User: The target is an acyl-CoA thioesterase from Marinobacter: MSVFVSRLKLRSSHCGPSGKLQVSRYFELVNRVVEEWFGGPLDFSFAAMHDGTRQVGIPTVRLELEVGQVVSLGEELRLSLQLVRAGRSSIELIVIADCEEQARFNAKVVLVLTDTSGVQLRGLEIPPALREAMNDYLVDSSLSGNTAVTAGTEA

The starting minibinder is: QPPARLRIDFFPGYDEDDDDDRLLPEGYDKPPDPSDLRILGSSENGKFKYVLAEDPDGDLYVLVARDKDDGKFSARPRIILIF

The two are predicted to dock like this:
Amino acid sequence: MSVFVSRLKLRSSHCGPSGKLQVSRYFELVNRVVEEWFGGPLDFSFAAMHDGTRQVGIPTVRLELEVGQVVSLGEELRLSLQLVRAGRSSIELIVIADCEEQARFNAKVVLVLTDTSGVQLRGLEIPPALREAMNDYLVDSSLSGNTAVTAGTEA
Amino acid sequence: QPPARLRIDFFPGYDEDDDDDRLLPEGYDKPPDPSDLRILGSSENGKFKYVLAEDPDGDLYVLVARDKDDGKFSARPRIILIF
């Protein structure tokens, strides 16, 4: 079980006029770590999805954001990503952002692997290789019943 | 300062637990005239662009467009704010 980690130093371009990180910027940061995850360990890059012959996308269908301490200009964020669950086409992730181990925000994100070839957008079954790679990042939610393996440690 | 919570359903008709795998809901409304909206921000995710906007009444919309050569947006009637 692994945690995917990305680091980012906050610049003035990430902040609105008030110095507060706007909702769209939180979504940008989340999208960034998701894109890095897909392009890196999953080997399923967003750039490859733009190939016109495949007609595949992975839109975000739901974002649930919880903001704690405000992220300030110049802070270095650590963004940690784990898989909560993967359905037939859906991928639910948790992203946690902290600075020096102090929580800043977290996001629950649902993505859907999608056939974009038609007028109606429809979910597409997650390929087995992609599913296997994503499962390396599955959150250990089992505190019950599994007597064979101690789980829940961060890699 | 207490945490702020925000939930956005970019495709509000989609239910990952349902056998129906359609992302676009039946009967979603035509978006308001873009000239009436104040753009609050945008983000991109693969072939999709998401635009957060506010109308003159203060109602929030998320417009979703595909990067499939026509730039069309899908109207979303609400953002659910949890604070």
């Amino acid at each position: 079980m692994s945690v995917f980690v990305s680091r980012l130093k906050l610049r003035s371009s990430h902040c609105g006029p008030s110095g507060k990180l706007q909702v769209s910027r939180y979504f940008e940061l989340v999208n960034r770590v998701v894109e890095e995850w897909f392009g890196g360990p999953l080997d399923f890059s967003f750039a490859a999805m733009h190939d016109g012959t495949r007609q595949v996308g992975i839109p975000t269908v739901r974002l649930e954001l919880e903001v704690g301490q405000v992220v300030s200009l110049g802070e270095e964020l650590r963004l940690s990503l784990q898989l909560v669950r993967a359905g037939r086409s859906s991928i639910e992730l948790i992203v946690i952002a902290d600075c020096e181990e102090q929580a800043r925000f977290n996001a629950k994100v649902v993505l859907v692997l999608t056939d974009t070839s038609g007028v109606q957008l429809r979910g597409l079954e997650i390929p087995p290789a992609l599913r296997e790679a994503m499962n390396d990042y599955l959150v250990d939610s089992s505190l019950s019943g599994n007597t064979a393996v101690t789980a829940g440690t961060e890699a | 300062q207490p945490p702020a919570r925000l939930r956005i359903d970019f495709f509000p008709g989609y239910d990952e637990d349902d056998d129906d795998d359609r992302l676009l809901p039946e009967g979603y409304d035509k978006p308001p005239d873009p000239s009436d909206l104040r753009i609050l921000g945008s983000s991109e995710n693969g072939k999709f662009k998401y635009v957060l906007a506010e109308d003159p009444d203060g109602d929030l919309y998320v417009l979703v467009a595909r990067d499939k050569d026509d730039g069309k947006f899908s109207a979303r009637p609400r953002i659910i704010l949890i604070f």

Where do they meet?

Reply: The binder's first strand pairs with the target strand spanning Val61 to Val67. Its sheet reaches target Phe27 and Asn31, and a loop follows target Leu121. All structures and binding changes here are computed, not measured.

Each step mutates the binder and is compared with the reference, the best design so far.

User: Binder Arg22 lies against target Arg122, Ser42 grazes Ser24, and Ser43 and Arg66 hydrogen-bond to target Asn31 and Thr116. If we make R22D, S42V, S43V and R66V, do we lose affinity?

Reply: Yes, predicted affinity falls. Binder Val43 meets target Phe27 and Glu28, but both hydrogen bonds disappear, as does binder Asp21's salt bridge to target Arg122. Those losses may outweigh the packing.

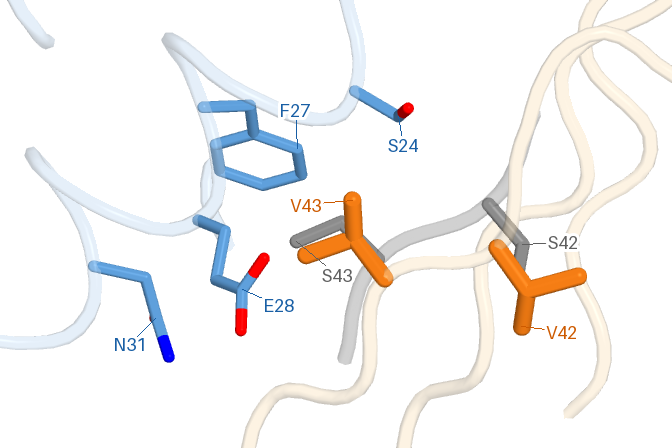
S43V and S42V near target Phe27 and Asn31, with old side chains gray, new ones orange and target residues blue. Each close-up shows one of several predicted models, with close polar atoms joined by dashes; the discussion ignores those that don't recur across predictions.

User: The backbones of binder Ala4, Leu24 and Gly46 bond to target Val67, Gln120 and His50. Is binding better after A4L, L24I and G46Q, or not?

Reply: Not. It's predicted to be worse. Binder Leu4 packs against target Val67, but the pose shifts and the other two bonds vanish, a likely cost.

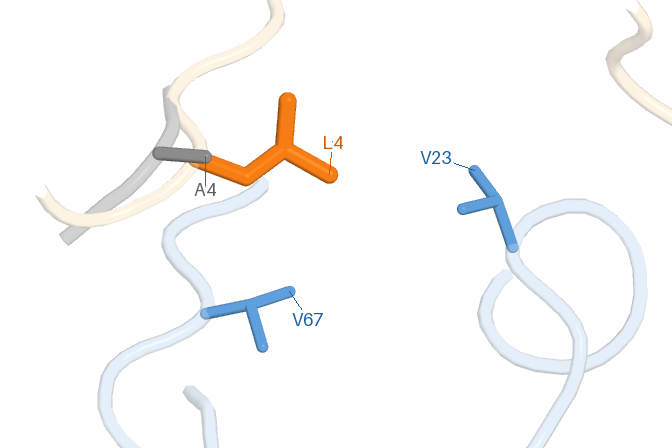
A4L beside target Val23 and Val67.

User: Binder Phe10 and Tyr14 rest on target Val61, while Lys68 skims Gln55. Is the F10R, Y14T, K68E variant a weaker or stronger partner?

Reply: Far weaker, the predictions suggest, with no reliable pose. Stripping two rings from a hydrophobic patch may be responsible.

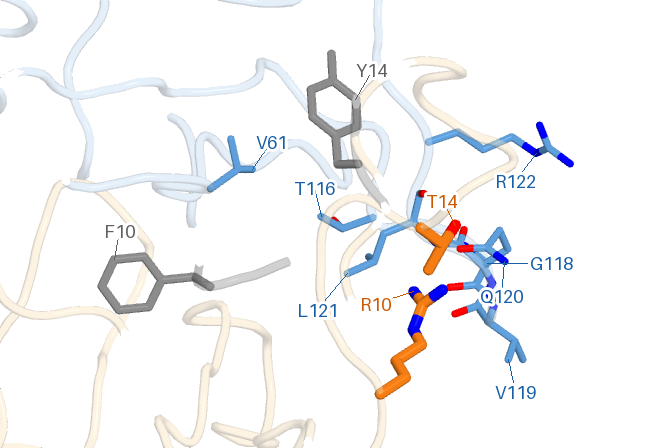
F10R and Y14T laid onto the reference pose, with target Val61 and Leu121.

User: Binder Glu16 pairs with target Arg62, Leu23 and Arg66 contact Leu121, and Ser43 meets Phe27. With E16W, L23R, S43T and R66N, do we lose affinity?

Reply: Yes, predicted affinity falls sharply, and placement becomes uncertain. Removing an acid and adding arginine plausibly suits this arginine-bearing surface poorly.

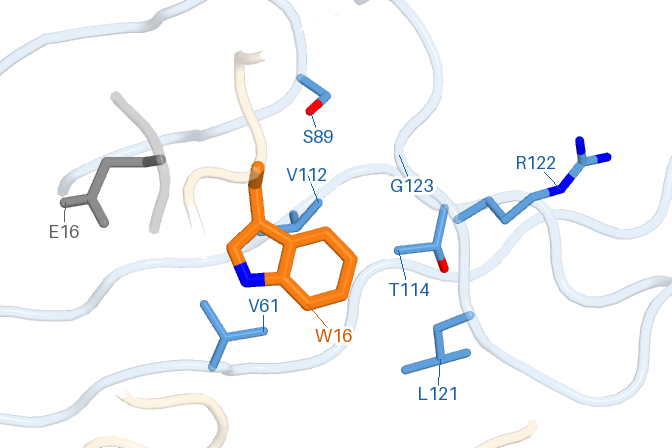
E16W with target Val61, Val112 and Arg122.

User: Binder Pro3 grazes target Val67, Leu6 pairs with Leu65, and Phe11 and Phe48 cover Pro59. Is binding better after P3A, L6I, F11Q and F48R?

Reply: No, it's computed to be much worse. No dependable pose emerges, perhaps because polar side chains replace both rings over that proline.

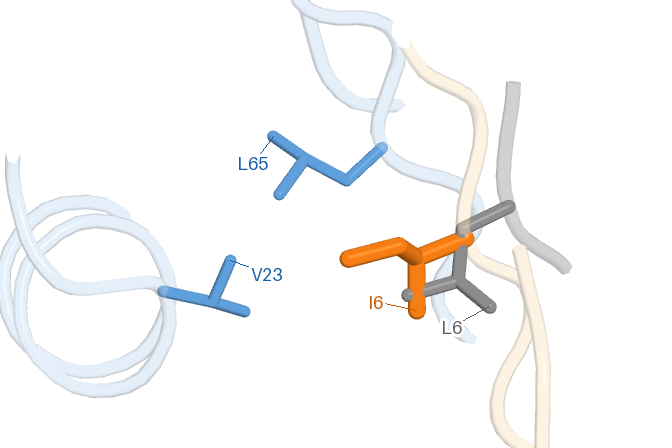
L6I beside target Val23 and Leu65.

User: Binder Arg5, Phe10, Arg22 and Glu44 touch target Glu66, Phe27, Arg122 and Asn31, respectively. Do R5Q, F10Y, R22I and E44A make a weaker or stronger partner?

Reply: Much weaker, by prediction, with no trustworthy contacts to inspect. Burying tyrosine's hydroxyl could be costly, but that mutation isn't isolated.

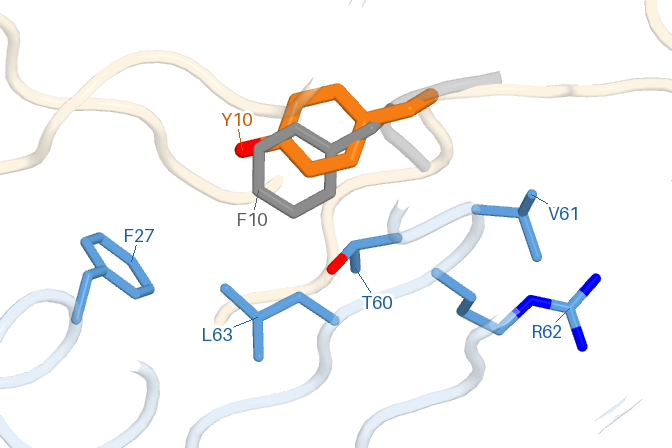
F10Y with target Phe27, Val61 and Leu63.

User: Binder Leu6, Phe11 and Tyr50 meet target Leu65, Pro59 and Phe27, and Lys68 skims Gln55. If we make L6N, F11M, Y50L and K68A, do we lose affinity?

Reply: Yes, modelled affinity drops steeply, leaving the pose unresolved. Lost aromatic packing is a possible cause.

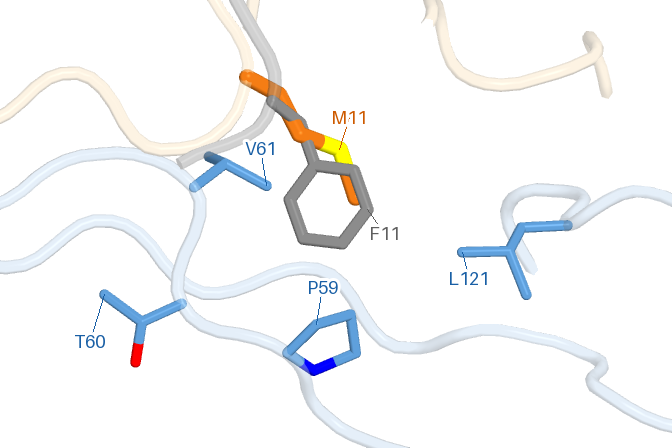
F11M with target Pro59, Val61 and Leu121.

User: Binder Phe10 contacts target Phe27, Arg22 and Leu23 touch Arg122, and Lys47 meets His50. Is binding better after F10H, R22Q, L23E and K47L, or not?

Reply: Not. It's predicted to be far worse, without a credible placement. Making binder positions 10 and 23 polar probably sacrifices hydrophobic contact.

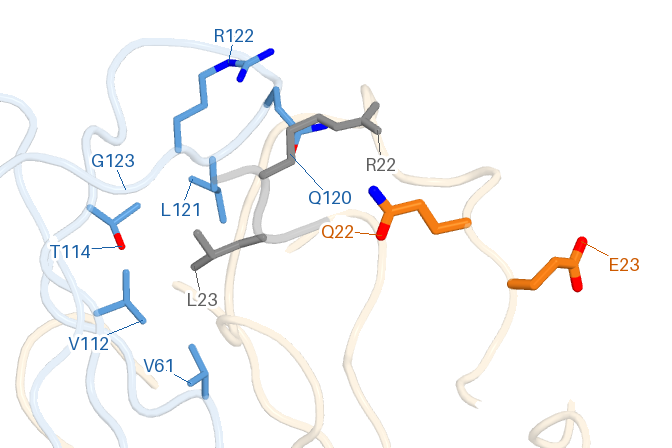
L23E and R22Q laid onto the reference pose, near target Leu121 and Arg122.

User: Binder Pro3 and Leu52 only brush target Val67 and Val23, while Leu24 bonds to Gln120. Is the P3L, L24I, L52F variant weaker or stronger?

Reply: Stronger, the predictions suggest, so it becomes the reference. Binder Leu3 makes a backbone hydrogen bond with target Val67, and binder Phe52 covers target Val23, Ser24 and Phe27. Leucine has the backbone NH that proline lacks, and extra strand pairing and ring packing may outweigh the bond lost at binder position 24.

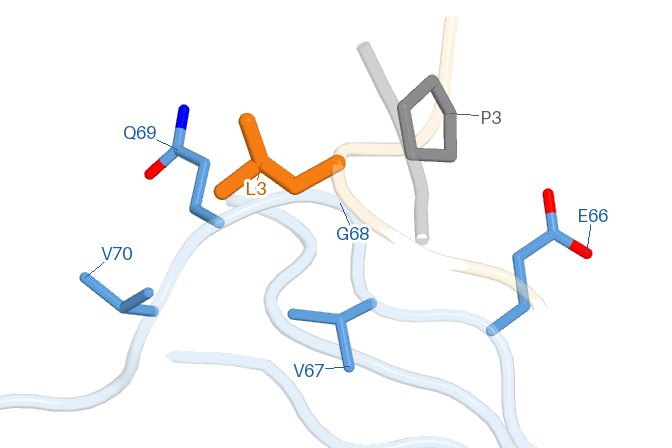
P3L beside target Val67, Gly68 and Gln69.

User: Binder Leu6, Glu44 and Tyr50 contact target Leu65, Asn31 and Phe27. With L6Y, E44H and Y50Q, do we lose affinity?

Reply: Yes, predicted affinity falls. Binder Tyr6 reaches target Val23, but His44 loses the bond to target Asn31, and Gln50 leaves target Phe27 while still bonding to Thr60. Uncovering that ring may contribute.

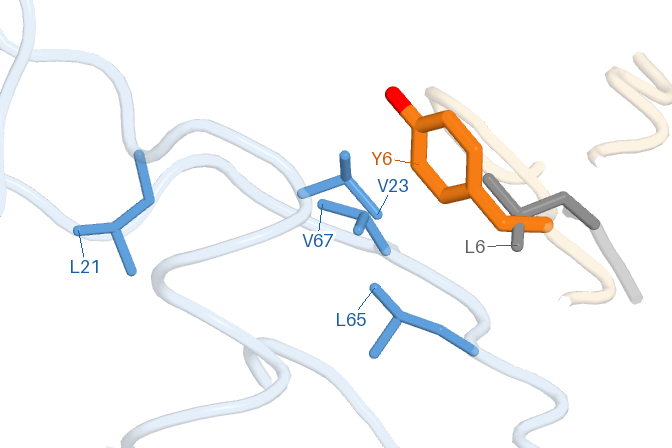
L6Y beside target Val23 and Leu65.

User: Binder Ile8, Asn45 and Arg66 bond to target Leu63, Thr60 and Thr116, while binder Asp69 has no lasting contact. Is binding better after I8F, N45A, R66Y and D69Y?

Reply: Not better; it's about unchanged in the predictions, so the reference stays. Binder Phe8 adds packing against target Val23 and Leu63, possibly offsetting hydrogen bonds lost at binder positions 45 and 66.

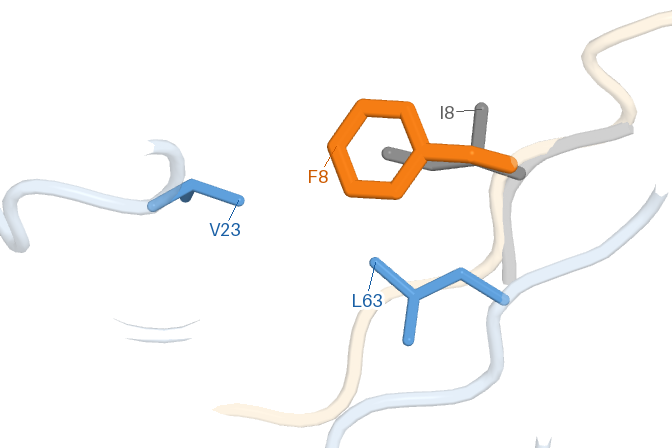
I8F beside target Val23 and Leu63.

User: Binder Leu6, Ser43, Asn45 and Arg66 bond to target Leu65, Asn31, Thr60 and Thr116. Do L6V, S43V, N45S and R66V make a weaker or stronger partner?

Reply: Stronger, by prediction, and all four join the reference. Binder Val6 reaches target Val23, Val43 sits against target Phe27, and Ser45 bonds to target Asn31 and Glu35. Binder Val66 loses contact.

S43V and R66V also appear in the unsuccessful first step, so context matters. Perhaps Ser45 replaces the bond to Asn31 that Val43 gives up.

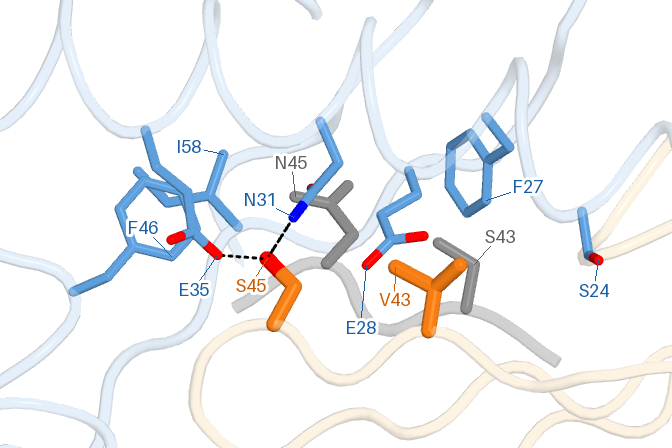
S43V and N45S with target Phe27, Asn31 and Glu35.

User: Binder Pro25 and Gly27 lack stable contacts, and Gly46 bonds to target His50. If we make P25L, G27V and G46Q, do we lose affinity?

Reply: Yes, predicted affinity falls sharply, although binder Leu25 gains target Val61, Val112 and Leu121, and binder Gln46 trades the His50 bond for packing on target Phe46. The contacts don't explain so large a loss.

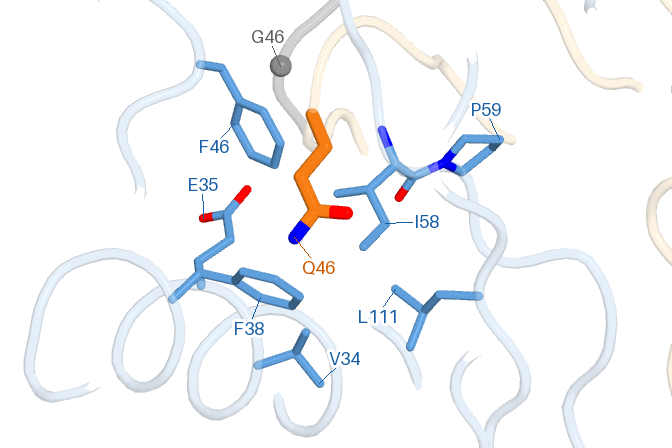
G46Q near target Glu35 and Phe46.

User: Binder Arg7 pairs with target Glu64, Tyr14 covers Val61, and Phe52 meets Phe27. Is the R7H, Y14R, F52H variant weaker or stronger?

Reply: Far weaker, as modelled. Binder His7 still touches target Glu64 but without the salt bridge, while Arg14 and His52 lose target Val61 and Phe27. Both charge pairing and hydrophobic cover probably suffer.

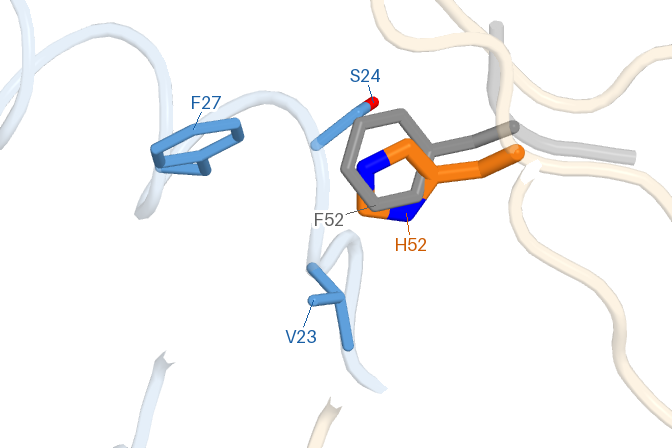
F52H with target Val23, Ser24 and Phe27.

User: Binder Phe10 contacts target Phe27. Binder Leu23 and Phe48 press on target Leu121, which Ile24 grazes. Is binding better after F10W, L23G, I24T and F48E, or not?

Reply: Not. It's predicted to be far worse, with no settled pose. Lost packing around Leu121 or tryptophan's bulk could be responsible.

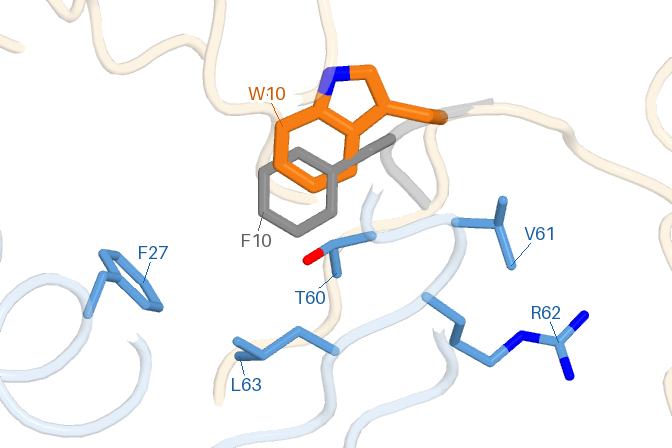
F10W with target Phe27, Val61 and Leu63.

User: Binder Ala4 and Gly46 bond to target Val67 and His50, and Glu16 pairs with target Arg62. With A4L, E16P and G46Q, do we lose affinity?

Reply: Yes, computed affinity drops greatly. Binder Leu4 adds packing on Val67, but losing the Arg62 salt bridge and His50 bond likely costs more.

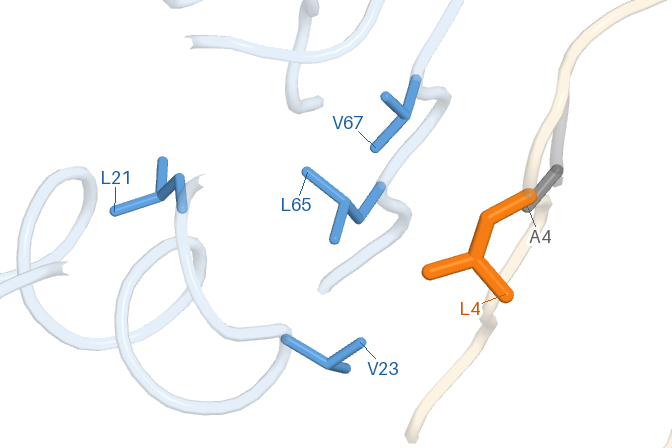
A4L with target Leu65 and Val67.

User: Binder Phe10 meets target Phe27, Leu23 and Phe48 cover Leu121, and Glu44 brushes Asn31. Do F10V, L23K, E44I and F48M make a weaker or stronger partner?

Reply: Much weaker, the predictions suggest, and the pose is unreliable. Removing two rings and charging a hydrophobic position may undermine the interface.

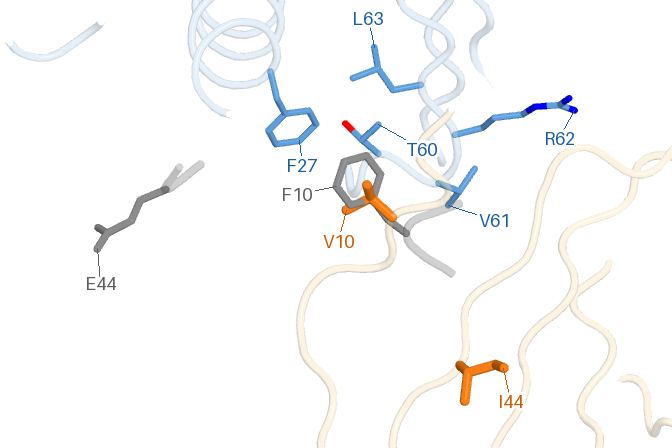
F10V and E44I with target Phe27, Val61 and Leu63.

User: Which design is best overall?

Reply: The one carrying P3L, L6V, L24I, S43V, N45S, L52F and R66V, with a confidently modelled interface and far better predicted binding than the start: QPLARVRIDFFPGYDEDDDDDRLIPEGYDKPPDPSDLRILGSVESGKFKYVFAEDPDGDLYVLVAVDKDDGKFSARPRIILIF

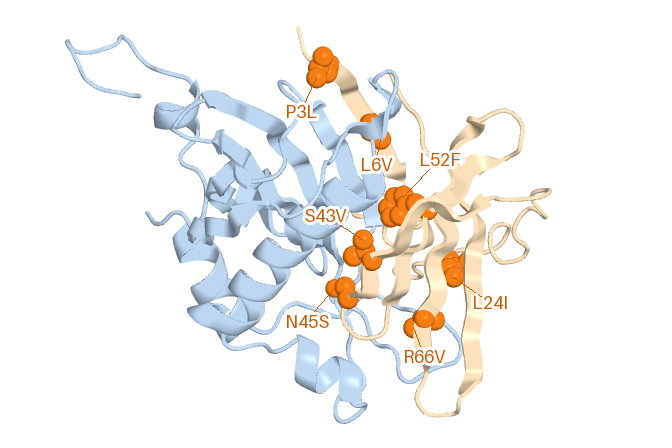
The final complex, target pale blue and binder pale orange, with mutated side chains as orange spheres.

User: What does this target want from a binder?

Reply: The predictions favor backbone pairing along target Val61 to Val67, extended by binder Leu3. They favor binder rings on the hydrophobic patches: Phe10, Tyr50 and Phe52 around target Phe27, and Phe11, Tyr14 and Phe48 over target Pro59 or Val61. Binder Leu23 supplies aliphatic packing on target Leu121.

Around these, they favor binder Glu16 and Asp21 facing target arginines, Arg7 facing target Glu64, and Val43 with a small, polar Ser45 beside target Asn31.

They argue against polar or charged replacements for the hydrophobic anchors, and against glutamine at binder Gly46. Since the mutations come in groups, each single-position preference remains an inference.